# A nanobody against the helix and sheet of UPF0250 protein J057_03875

The binder covers a patch where a helix lies beside beta strands on its target, UPF0250 protein J057_03875 from Gammaproteobacteria. The surface mixes hydrophobic side chains with charged and polar ones.

Target sequence: MSEPQPPKIEFPCDYVIKVIGNAAPDFQEFVVEVVERHAPGITEADVTLNESRQGRFTSVQVKIVATGEPQLKALFEELKASGRVHMVL

Starting nanobody (VHH): QVQLVESGGGLVQAGGSLRLSCAASGRTHSIVTMAWFRRAPGKEREFVAAIWILLDTGYYTDSVKGRFTISRDHAKNTVSLQMNSLRPEDTAVYYCAAIRYDRATGEFLASWGQGTRVTVSA

The target's helix presents E69, L72, K73, F76, E77 and K80. Its strands contribute Y15 through K18, Q61 and H86 through L89, and a loop adds I9. Numbering is sequential along each chain and follows no antibody scheme.

All structures and outcomes here are computed, with no experimental confirmation. Each design mutates the incumbent, the best binder so far.

## T to I at position 57

In CDR2, T57 rests against target F76. With isoleucine, the predicted grip on the target tightens, and this design becomes the incumbent. I57 keeps that contact, while binder W52 gains a hydrogen bond to target Y15 and contact with I17. A nonpolar side chain probably suits the phenyl ring better than a hydroxyl does.

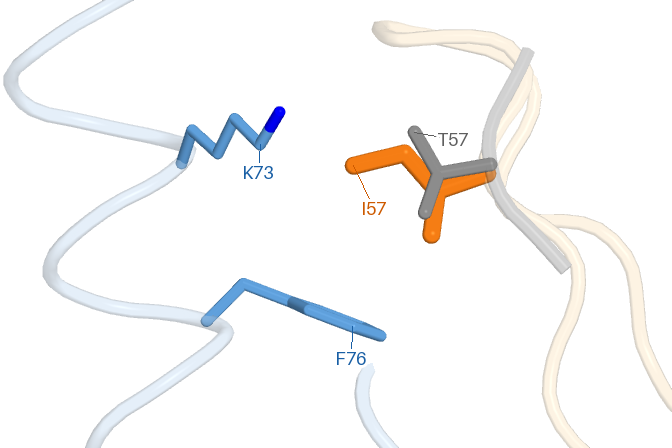
T to I at position 57 near target K73 and F76, with the old side chain gray, the new one orange and target residues blue. Here and below, any dashes link polar atoms that lie close in one sampled model; the text goes by what most predictions agree on, which may be fewer bonds.

## W to H at position 52, L to I at 54, G to T at 58, Y to F at 101

W52 touches target Y15, I17, F76 and L89, and L54 meets target I9, Y15 and L72. G58 has no stable partner, and Y101 in CDR3 lies against target V16. Binding rises, per the model, and all four mutations carry forward.

H52 retains the Y15 hydrogen bond and F76 contact, I54 meets target I9 and E69, and F101 stays on V16. The T58 backbone gains a hydrogen bond to target K80, which may help, though no mutation is isolated here.

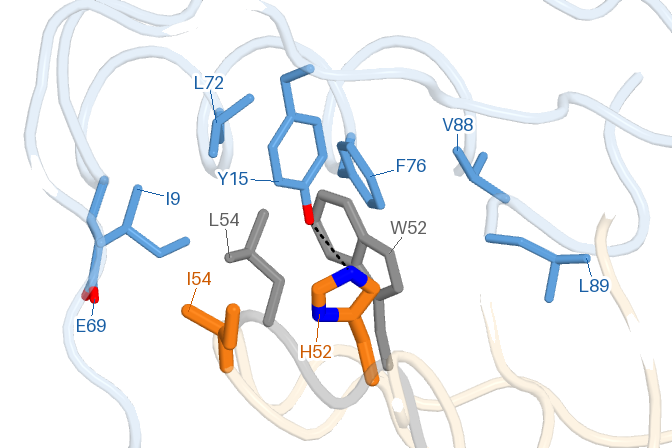
W to H at position 52 and L to I at 54, near target I9, Y15, E69 and F76.

## F to S at position 108

F108 in CDR3 spans target V16, I17, K18, Q61 and L89. The modelled interaction suffers, and the incumbent stays. S108 only hydrogen-bonds to K18, and the binder shifts. Serine is probably too small to cover this stretch of sheet.

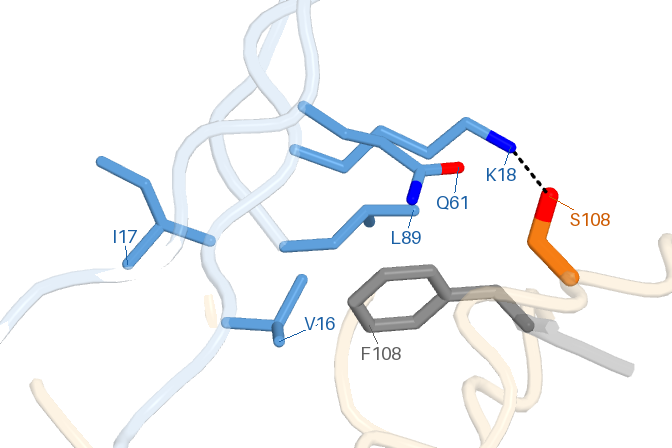
F to S at position 108, near target V16, K18, Q61 and L89.

## H to V at position 52, F to Q at 108

H52 engages target Y15 and F76, while F108 covers the sheet. This pair is predicted to be far inferior to the incumbent. V52 keeps only F76, Q108 hydrogen-bonds to the backbone of target V16 and L89, and the binder moves. The new bonds apparently cannot replace what the rings supply.

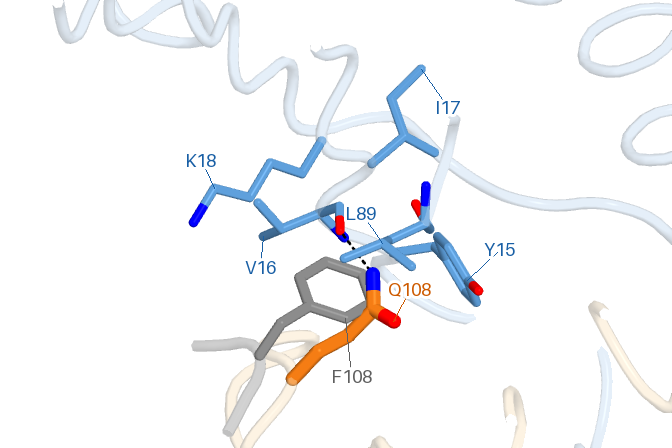
F to Q at position 108 near target V16 and L89, with the old binder laid onto the new pose.

## F to W at position 108

F108 sits on the target strands, touching I17 among others. With tryptophan, the computed grip loosens. W108 hydrogen-bonds to target Q61 but leaves I17, and binder G106 loses its own bond to Q61. The site seems sensitive to ring size and shape.

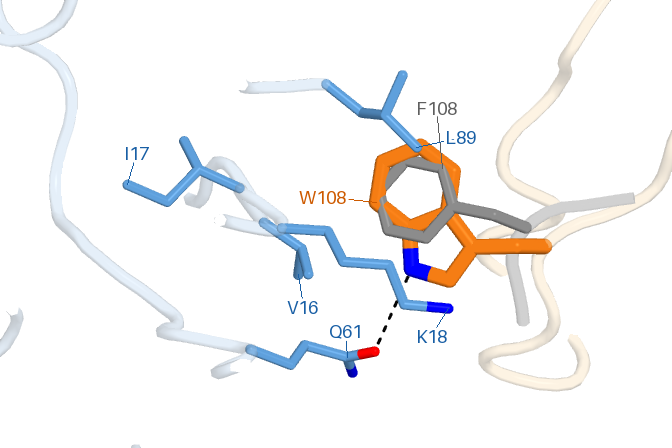
F to W at position 108, near target I17, K18 and Q61.

## T to S at position 33, I to V at 57

T33 in CDR1 touches target L89, and I57 lies along target K73, F76 and E77. Predicted binding drops. S33 scarcely reaches L89, and V57 keeps only K73. Each mutation removes a methyl group, so thinner packing at either site could be responsible.

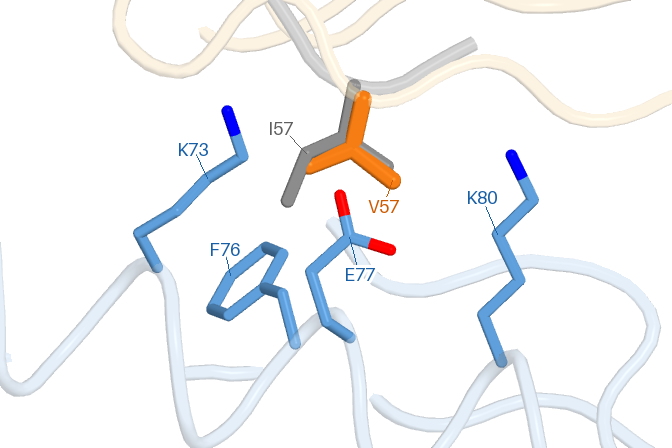
I to V at position 57, near target K73, F76 and E77.

## T to N at position 33, I to V at 53, L to F at 55, D to G at 56

T33 meets target L89, and L55 meets target L72, K73 and F76, while I53 and D56 make no lasting contact. The interaction is predicted to suffer.

N33 adds a hydrogen bond to the target V88 backbone, F55 trades target K73 for E69, and V53 and G56 stay uninvolved. Binder H52 loses its hydrogen bond and I54 its packing, suggesting that CDR2 sits less well.

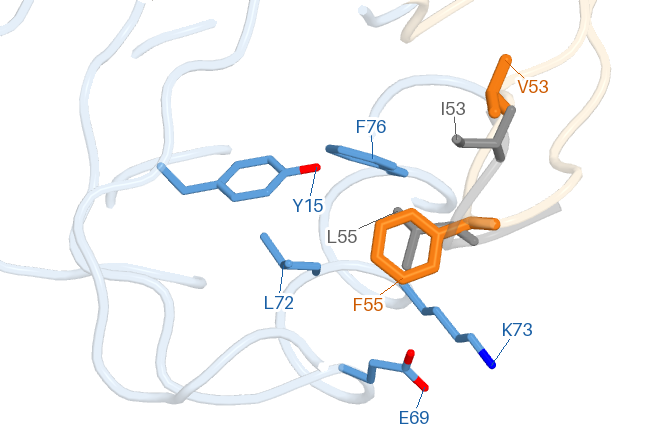
L to F at position 55 and I to V at 53, with target E69, L72, K73 and F76.

## H to N at position 52, Y to H at 59

H52 engages target Y15 and F76. Y59 lies against target K80, M87 and V88, hydrogen-bonding to the V88 backbone. In expected binding, the variant is inferior to the incumbent. H59 preserves those contacts and adds target H86, whereas N52 only grazes the target, making it the likelier cause.

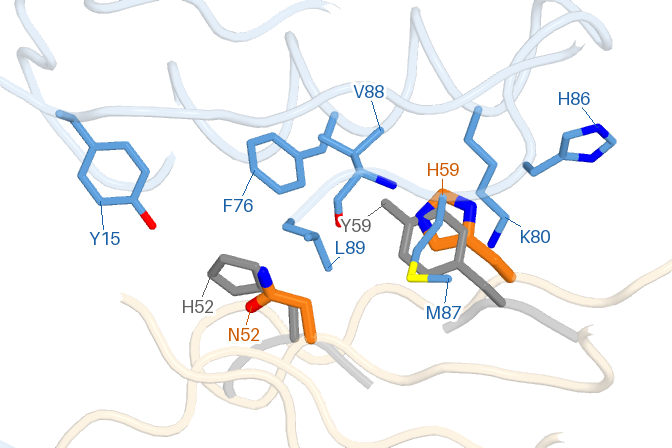
Y to H at position 59 and H to N at 52, near target Y15, F76, M87 and V88.

## I to V at position 57, G to E at 106

I57 lines the target helix, and the G106 backbone in CDR3 bonds to target Q61. The predicted grip neither tightens nor loosens, so the incumbent stands. V57 again keeps only target K73, while E106 retains the backbone bond and adds a salt bridge to target K63. Either the bridge offsets lost packing, or valine costs little.

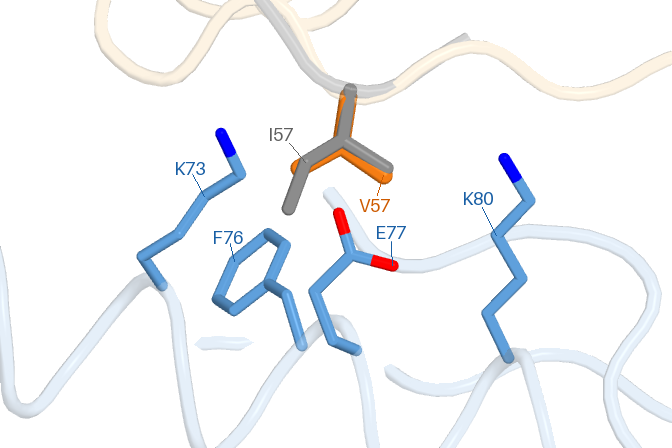
I to V at position 57, near target K73, F76, E77 and K80.

## G to A at position 106

G106 reaches target Q61 through its backbone. With alanine, binding holds steady, per the model. A106 makes the same bond, which may explain the tolerance, although binder Y59 loses its bond to target V88.

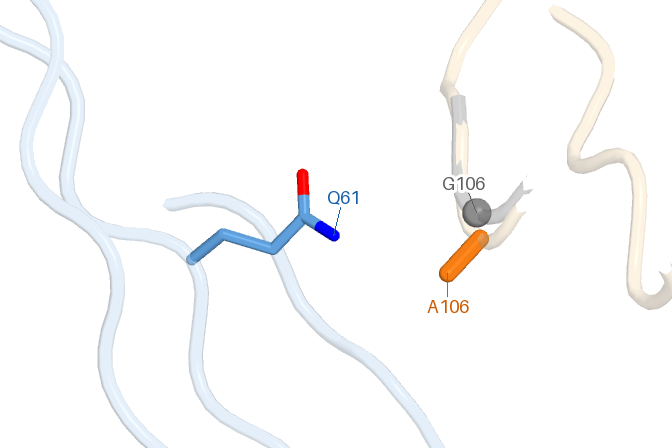
G to A at position 106, near target Q61.

## H to R at position 52

H52 hydrogen-bonds to target Y15 and touches F76. With arginine, the computed interaction suffers. R52 keeps both partners and adds bonds to the backbone of target V88 and L89, but binder I54 and I57 lose helix contacts. Accommodating a long, charged side chain may cost more than its bonds return.

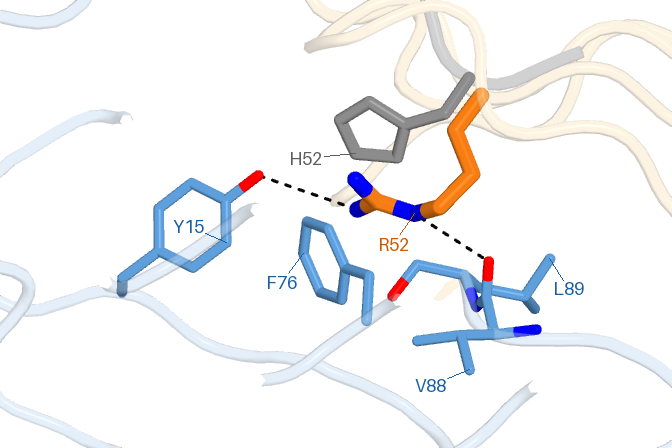
H to R at position 52, near target Y15, F76, V88 and L89.

## I to L at position 54, F to Y at 101

I54 touches target I9 and E69, and F101 touches target V16. Restoring both starting residues makes the binder superior in predicted binding, and it becomes the incumbent. L54 and Y101 keep the same partners, while binder H52 gains target L89 and loses its bond to Y15. These contacts do not clearly explain the gain.

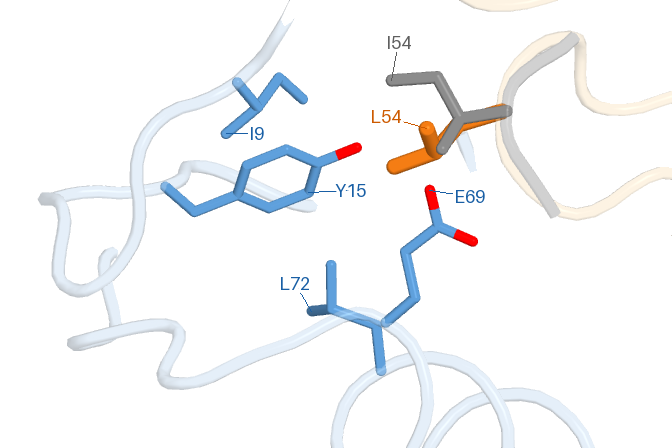
I to L at position 54, near target I9, Y15, E69 and L72.

## L to I at position 55, Y to G at 59

L55 rests on the target helix with a backbone bond to K73, and Y59 bridges target K80, M87 and V88. The modelled grip loosens sharply. I55 still lines the helix but lacks the bond, and G59 has no stable contact. Losing the tyrosine is plausibly the larger cost, though the mutations are not separated.

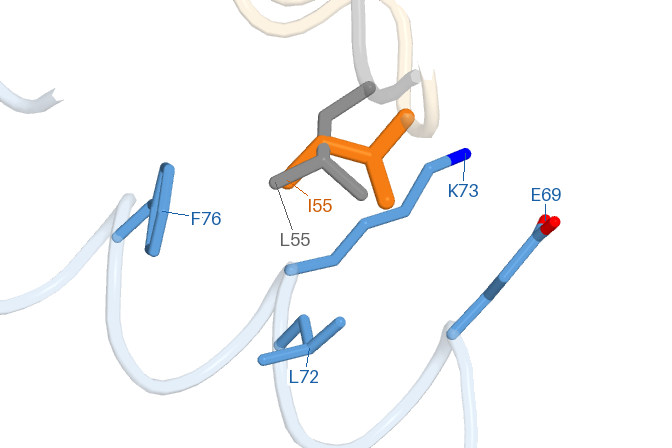
L to I at position 55, near target E69, L72, K73 and F76.

## L to A at position 54

L54 reaches target I9 and E69. With alanine, predicted binding drops. A54 hardly meets either, so it is probably too short to fill the space.

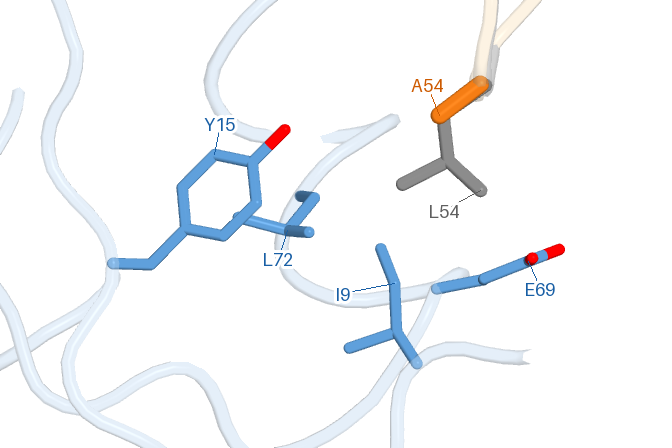
L to A at position 54, near target I9 and E69.

## R to H at position 103

R103 in CDR3 has no consistent target partner. The modelled interaction is essentially unaffected. H103 finds no partner either, which likely explains the indifference.

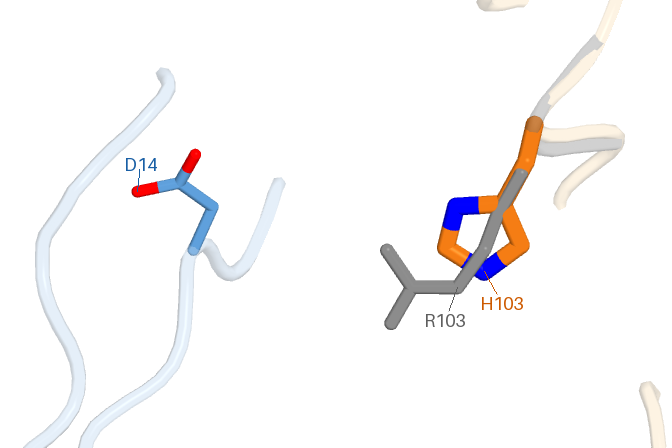
R to H at position 103, with target D14.

## Y to F at position 101

Y101 leans on target V16. Phenylalanine leaves the binder on par with the incumbent in predicted binding and is not carried forward. F101 keeps the contact, so the hydroxyl seems dispensable. This points to leucine at 54 as the source of the earlier paired gain.

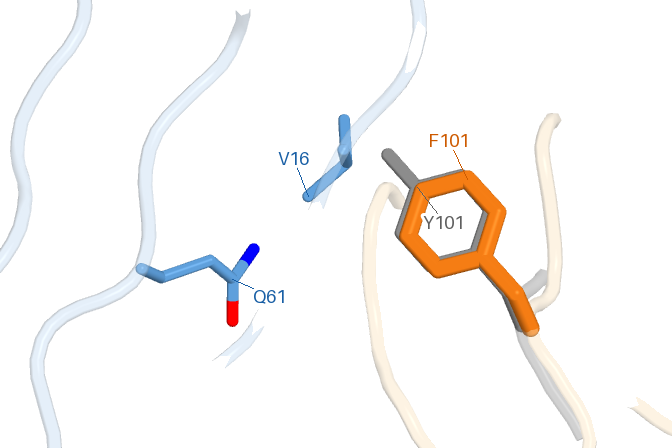
Y to F at position 101, near target V16 and Q61.

## L to F at position 55, T to S at 58, R to L at 103, F to S at 108

L55 and T58 engage the target helix, R103 is free, and F108 covers the sheet. The predicted grip loosens greatly.

F55 stays on the helix without the backbone bond to target K73, and S58 keeps the bond to target K80. L103 gains target I9, Y15 and V16, while S108 holds only target K18. Losing F108 probably contributes, since serine there is unfavorable alone.

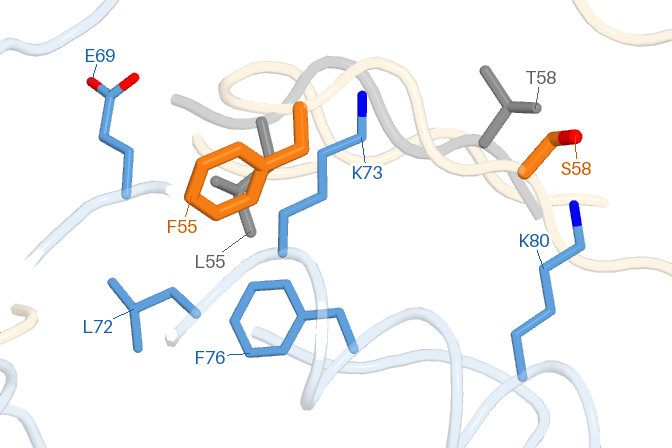
L to F at position 55 and T to S at 58, near target L72, K73, F76 and K80.

## The best design and what the target wants

The best design is the incumbent formed by I to L at position 54 and F to Y at 101: QVQLVESGGGLVQAGGSLRLSCAASGRTHSIVTMAWFRRAPGKEREFVAAIHILLDITYYTDSVKGRFTISRDHAKNTVSLQMNSLRPEDTAVYYCAAIRYDRATGEFLASWGQGTRVTVSA

It differs from the start by W to H at position 52, T to I at 57 and G to T at 58. Its predicted binding is far better, and its interface is modelled with confidence.

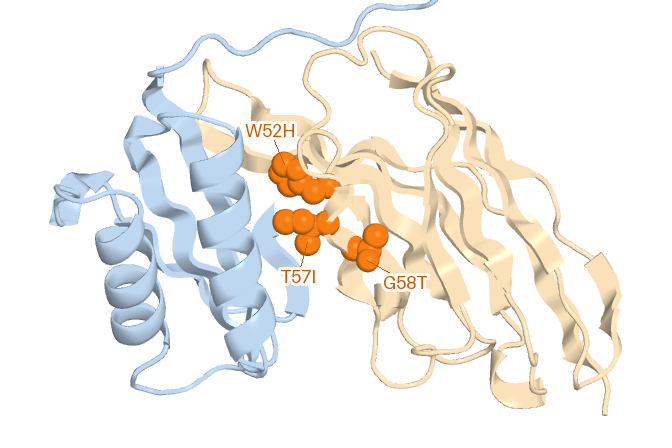
The final complex, with the target pale blue, the binder pale orange and side chains that differ from the start as orange spheres.

The predictions favor aliphatic CDR2 side chains along the target helix: leucine at 54 reaching target I9 and E69, and isoleucine at 57 against target F76. They favor H52 and T58 as a pair whose separate contributions are unresolved. Binder L55 on the helix and Y59 over target K80, M87 and V88 look worth keeping, although both are only changed alongside other mutations.

On the sheet, they favor phenylalanine at binder position 108 over serine or tryptophan, with T33 retained against target L89. Binder position 101 accepts Y or F, 103 accepts R or H, and 106 accepts G or A.

They argue against shortening binder L54, placing arginine at 52, or giving up close packing for extra hydrogen bonds.